Interviewer: What is the starting design, and how does it sit on its target?

Target, an archaeal L-threonylcarbamoyladenylate synthase: METVNKDEFLSKKHFMITKLRQAIYVYPTDTIYGIGCNAEEADQVSKIRELKQRADMPFSVIAPSKEWIKDNCEVDEKARGWIEKLPGPYTLILKLKNKGAVASTVNIGKSTLGVRIPDNWFSMMVAQAGVPVITTSANVAGRDFMTCPEDLDSDIKKGVDYLIDDGTINGKPSTLVFLDKESVDLKER

Starting design, a 65-residue minibinder: MRIRNEDDQFDMLFYLYDRKQAIKAKYGPDGEEMKAQKAAVREVIAELEAAGMPKDQIDAVKVLL

Computed backbone of the complex, before any changes:
Amino acid sequence: METVNKDEFLSKKHFMITKLRQAIYVYPTDTIYGIGCNAEEADQVSKIRELKQRADMPFSVIAPSKEWIKDNCEVDEKARGWIEKLPGPYTLILKLKNKGAVASTVNIGKSTLGVRIPDNWFSMMVAQAGVPVITTSANVAGRDFMTCPEDLDSDIKKGVDYLIDDGTINGKPSTLVFLDKESVDLKER
Amino acid sequence: MRIRNEDDQFDMLFYLYDRKQAIKAKYGPDGEEMKAQKAAVREVIAELEAAGMPKDQIDAVKVLL
């Protein structure tokens, strides 16, 4: 595992953007540290499930743009209003209109997908990579959230290519916003 | 310098993002300083478009600005 801070990442950004498409990484968000990969790569998604010890839970993605969300998800008026609030500490649960937008192992073949755009510099790198990136907490299921580099679990570390170190960040995970039904439901986590 | 190559264009967008975060931290997200920042961002976006930066790359990152 290679540790890369913000300045080091940006100094070699073209190389690192290529690795966002091809590698497994722990990365900063506006909420907590996440673990991710290119959501189009089924084998890498499956490896993240093994590291998290969580075979049955759908993952969400960082979308590379709002246009990606509109192209791949069903967007009614209430969903449009929430998409306008991005970037932010929200995960929007939307119906997919394009089931091929992500590997089927991401959402376990469900008709919905969680999408977010964190208000963090790393979201600009995902935008430049032009792919949806898996976003899930960088911890084994049931263990504490990762909010600083020292929190990185050894069981997670063994399967990670890069730790993107941005120091200590917020310890509260994103709010779920359910937009796949007629009424809007919110769930704090 | 005109923003002619991808590296310079990207460095400018990242600078604008960092400036937004500094203004938000010091003055909040809704003040006159943020309004001025958003006006400056619109001017830079127009320059990048005129310099030939692909619209899809601009659109992907301007949500963060």

Designer: It has no convincing placement on the target. All structures and binding effects here are computed estimates that only experiments could confirm.

Interviewer: What does L64->K do in the binder's third helix?

Designer: It is predicted to weaken binding, so the starting design remains the current lead. Neither version settles into a reliable pose, so contacts cannot say why.

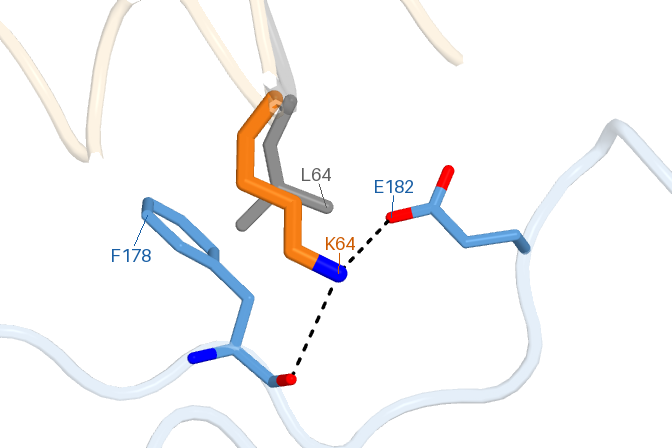
L64->K near target F178 and E182, with the old binder overlaid on the new pose, the old side chain gray, the new one orange and target residues blue. These views use one predicted model apiece and draw its polar contacts as dashes; the text goes by what most predictions agree on, which may be fewer bonds.

Interviewer: And F10->I, in the first helix?

Designer: That swap is predicted to be tolerated, with no real change, and is not kept. With a branched aliphatic side chain replacing the ring, the placement is still uncertain.

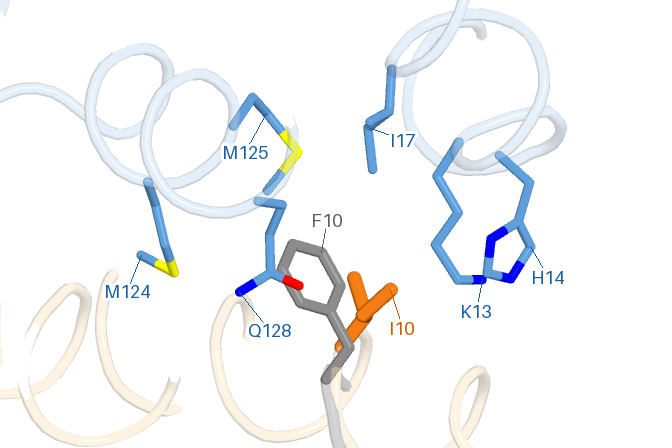
F10->I with target K13, H14, I17, M124, M125 and Q128.

Interviewer: What about F10->W?

Designer: Predicted affinity increases greatly, and this candidate becomes the current lead. The binder now has a credible pose, with W10 against target K13 and Q128. The larger indole probably offers a broader face to the carbon stretches of those long side chains.

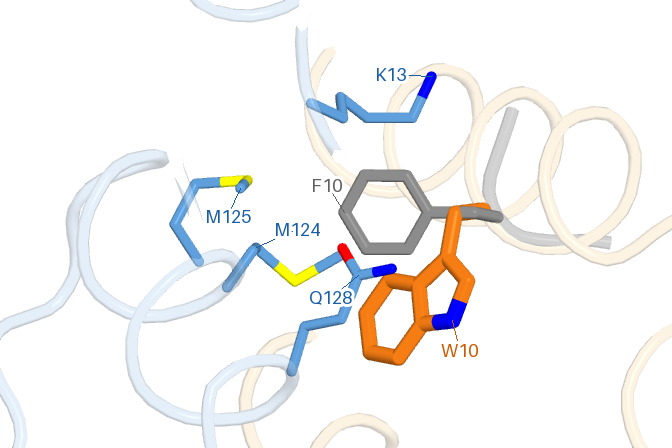
F10->W with target K13, M124, M125 and Q128.

Interviewer: How does V61->A fare in the third helix?

Designer: It is predicted to be severely damaging, so valine stays. Either residue touches target M124, and binder W10 even gains contact with target A127. The contacts don't explain the loss, though alanine may leave a gap in the hydrophobic packing.

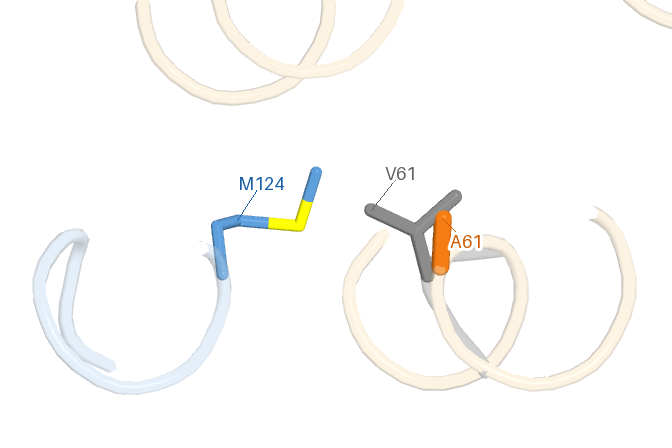
V61->A with target M124.

Interviewer: What happens with D7->Y in the first helix?

Designer: This candidate is expected to be a weaker binder and is set aside. Aspartate rests against target H14 and hydrogen-bonds to it, whereas tyrosine only grazes target K13. The pose shifts, bringing some new contacts, but binder D11 loses its salt bridge to target K13, and binder Y17 its hydrogen bonds to target D119. A bulky ring seems a poor substitute for a small acid here.

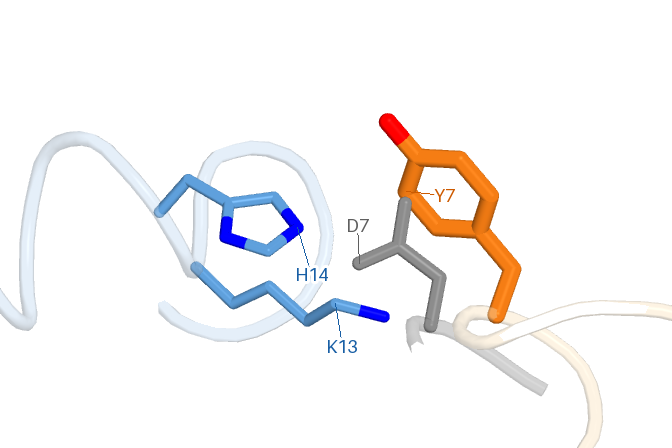
D7->Y with target K13 and H14.

Interviewer: And D56->N, in the third helix?

Designer: It is predicted to strengthen binding and joins W10 in the current lead. Aspartate makes no lasting target contact, while asparagine lies against target Q128 and hydrogen-bonds to its backbone, plausibly because an amide can donate a hydrogen bond where a carboxylate cannot.

The binder also repositions. Its W10 reaches target L10 and M125, and its L13 meets target M124, while its D7 leaves target H14 and its D11 stops pairing with target K13. The added hydrophobic packing may share the credit.

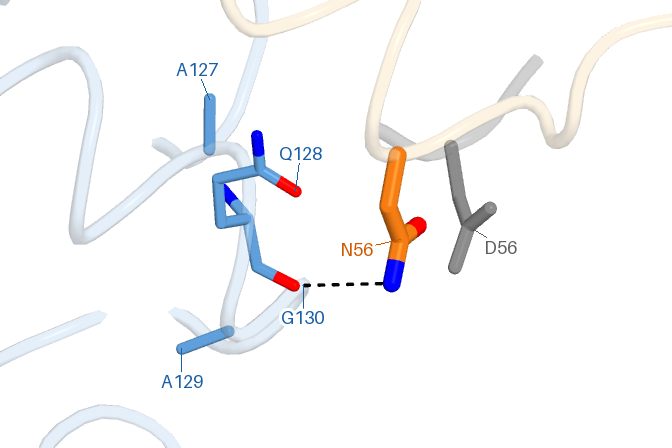
D56->N with target A127, Q128, A129 and G130, the old binder overlaid on the new pose.

Interviewer: What does K24->N do, further along the first helix?

Designer: Predicted affinity is essentially unchanged, and the lead keeps lysine. K24 forms a salt bridge with target D119, while asparagine finds no consistent partner. That bridge appears dispensable, perhaps because binder K20 pairs with the same aspartate.

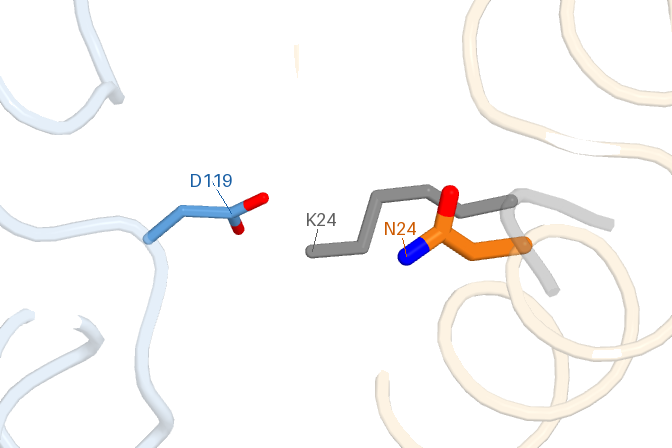
K24->N with target D119.

Interviewer: Then what about K20->Y?

Designer: Predicted affinity decreases, so the swap is dropped. Tyrosine lies against target D119 and hydrogen-bonds to it, and binder E6 gains contact with target H14. These apparently fail to make up for lysine's salt bridge.

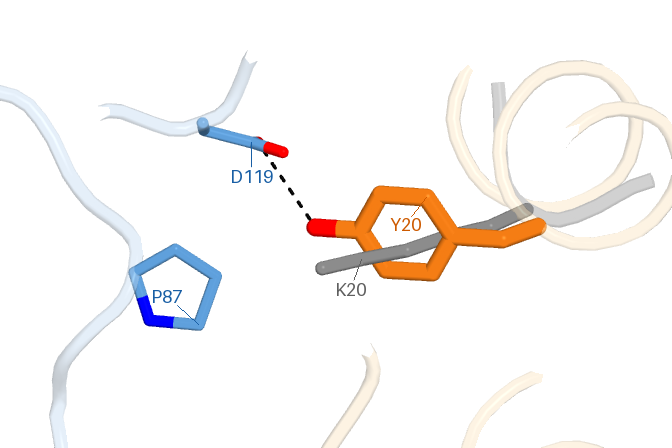
K20->Y with target P87 and D119.

Interviewer: How does L13->E turn out, also in the first helix?

Designer: It is expected to make a much weaker binder, and leucine stays. Glutamate gives up leucine's contact with target M124 for a salt bridge to target K13. Binder F14 also loses M124, and binder D59 and K62 lose target S65 and E67, respectively. A charge beside this hydrophobic patch seems to unsettle both helices.

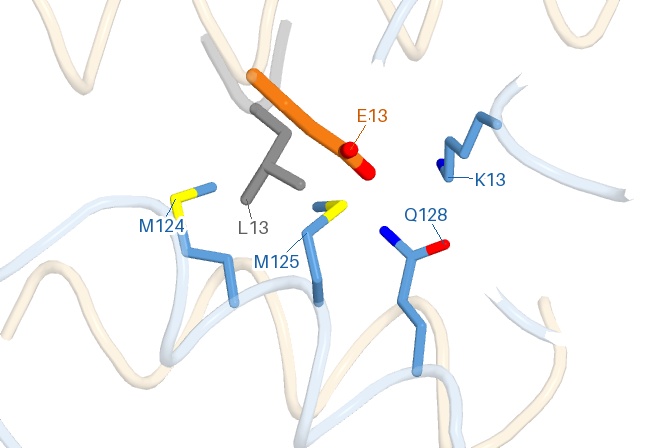
L13->E with target K13, M124, M125 and Q128.

Interviewer: And E6->R, near the start of that helix?

Designer: That is predicted to be damaging and is not carried forward. Glutamate only brushes target H14, and arginine has no stable contact. The pose moves, and although binder D11 and Y17 gain polar contacts, binder W10 comes off target L10 and K13, and binder D7 loses its salt bridge to K13. A positive charge may be unwelcome near this lysine-rich target helix.

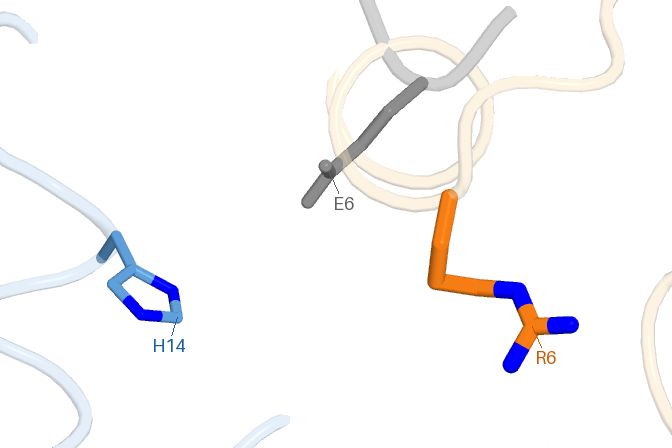
E6->R with target H14.

Interviewer: What does K20->D do?

Designer: It is predicted to weaken binding, leaving the lead as it is. The salt bridge to target D119 gives way to neighboring negative charges, which probably repel.

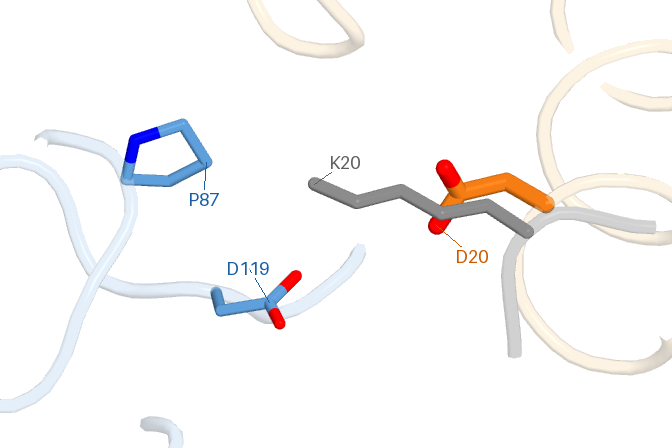
K20->D with target P87 and D119.

Interviewer: And K20->R?

Designer: Predicted affinity decreases sharply, so lysine stays. Arginine still bridges to target D119, but the pose changes. Binder D11 and Y17 pick up polar contacts, while binder W10 loses target L10 and M125, and binder L13 loses target M124. Charge alone seems insufficient, and the larger guanidinium group may pair at the expense of packing elsewhere.

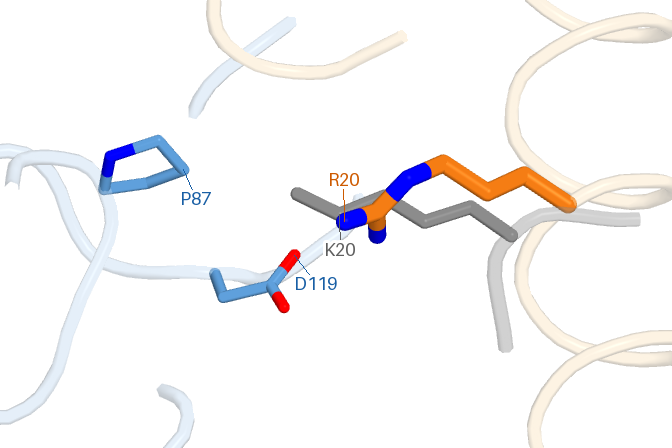
K20->R with target P87 and D119.

Interviewer: What about K20->L?

Designer: This candidate is expected to be a far weaker binder and is discarded. Leucine cannot form the salt bridge to target D119, and the binder no longer has a dependable pose. Taken together, the swaps here suggest that both lysine's charge and its slender shape matter.

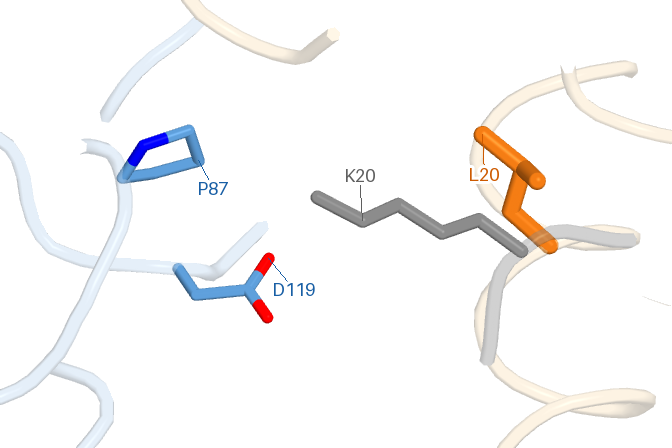
K20->L with target P87 and D119.

Interviewer: How does Q57->S fare in the third helix?

Designer: It is predicted to be advantageous and enters the current lead. Glutamine and serine both just skim target Q128, so the contacts leave the gain unexplained.

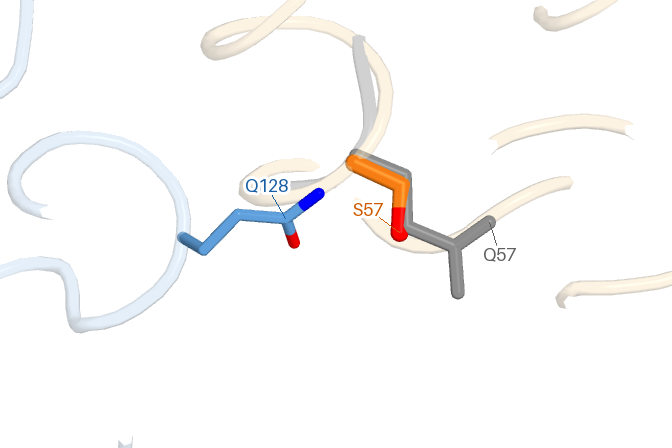
Q57->S with target Q128.

Interviewer: And W10->Y?

Designer: Predicted affinity decreases, and tryptophan stays. Tyrosine keeps target K13, M125 and Q128 but misses target L10 and I17. As with the earlier phenylalanine and isoleucine, the side chain seems too small to span this patch.

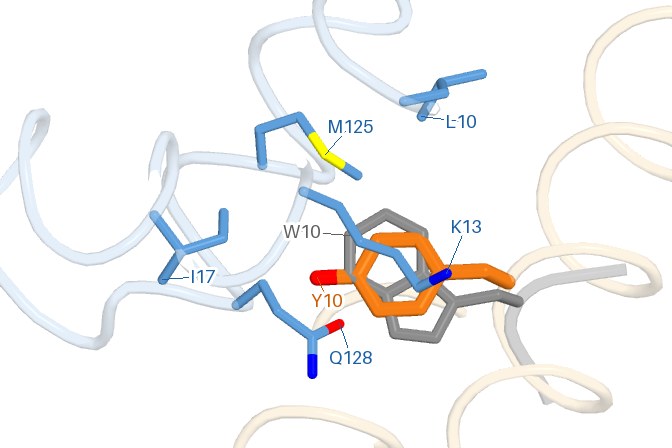
W10->Y with target L10, K13, I17, M125 and Q128.

Interviewer: Which design comes out best overall?

Designer: The one carrying F10->W/D56->N/Q57->S. It is expected to be a far stronger binder than the start, and its interface is modelled with confidence.

Its sequence is: MRIRNEDDQWDMLFYLYDRKQAIKAKYGPDGEEMKAQKAAVREVIAELEAAGMPKNSIDAVKVLL

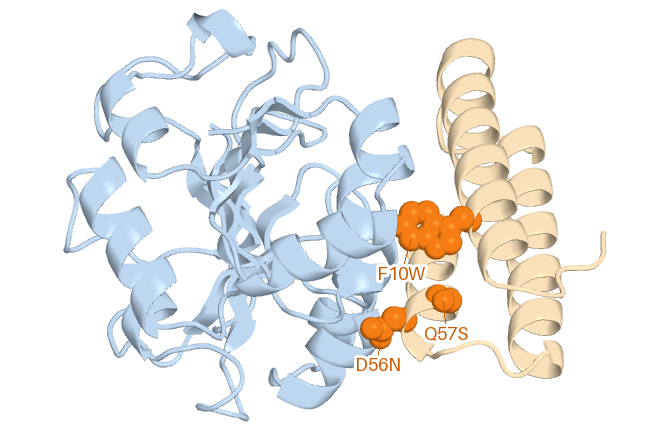
The final complex, with the target pale blue, the binder pale orange and side chains that differ from the start as orange spheres.

Interviewer: So what does this target want from a binder?

Designer: The predictions favor a hydrophobic center around target M124 and M125. On the binder's first helix, that means tryptophan at 10, leucine at 13, and the rings of F14 and Y17, which also reach target W121. From the third helix, binder A60, V63 and L64 close in on target M124, and valine is preferred to alanine at 61.

Around that center, they favor lysine at binder position 20 for target D119, a neutral amide at 56 for the backbone of target Q128, and serine over glutamine at 57. Binder D7, D18 and K62 pair with target K13, K6 and E67, respectively, while the bridge from binder K24 appears optional.

They disfavor smaller side chains at binder position 10, glutamate at 13, tyrosine at 7, arginine at 6, lysine at 64 and every replacement tried at 20. Above all, they argue against trading the central packing for extra polar contacts.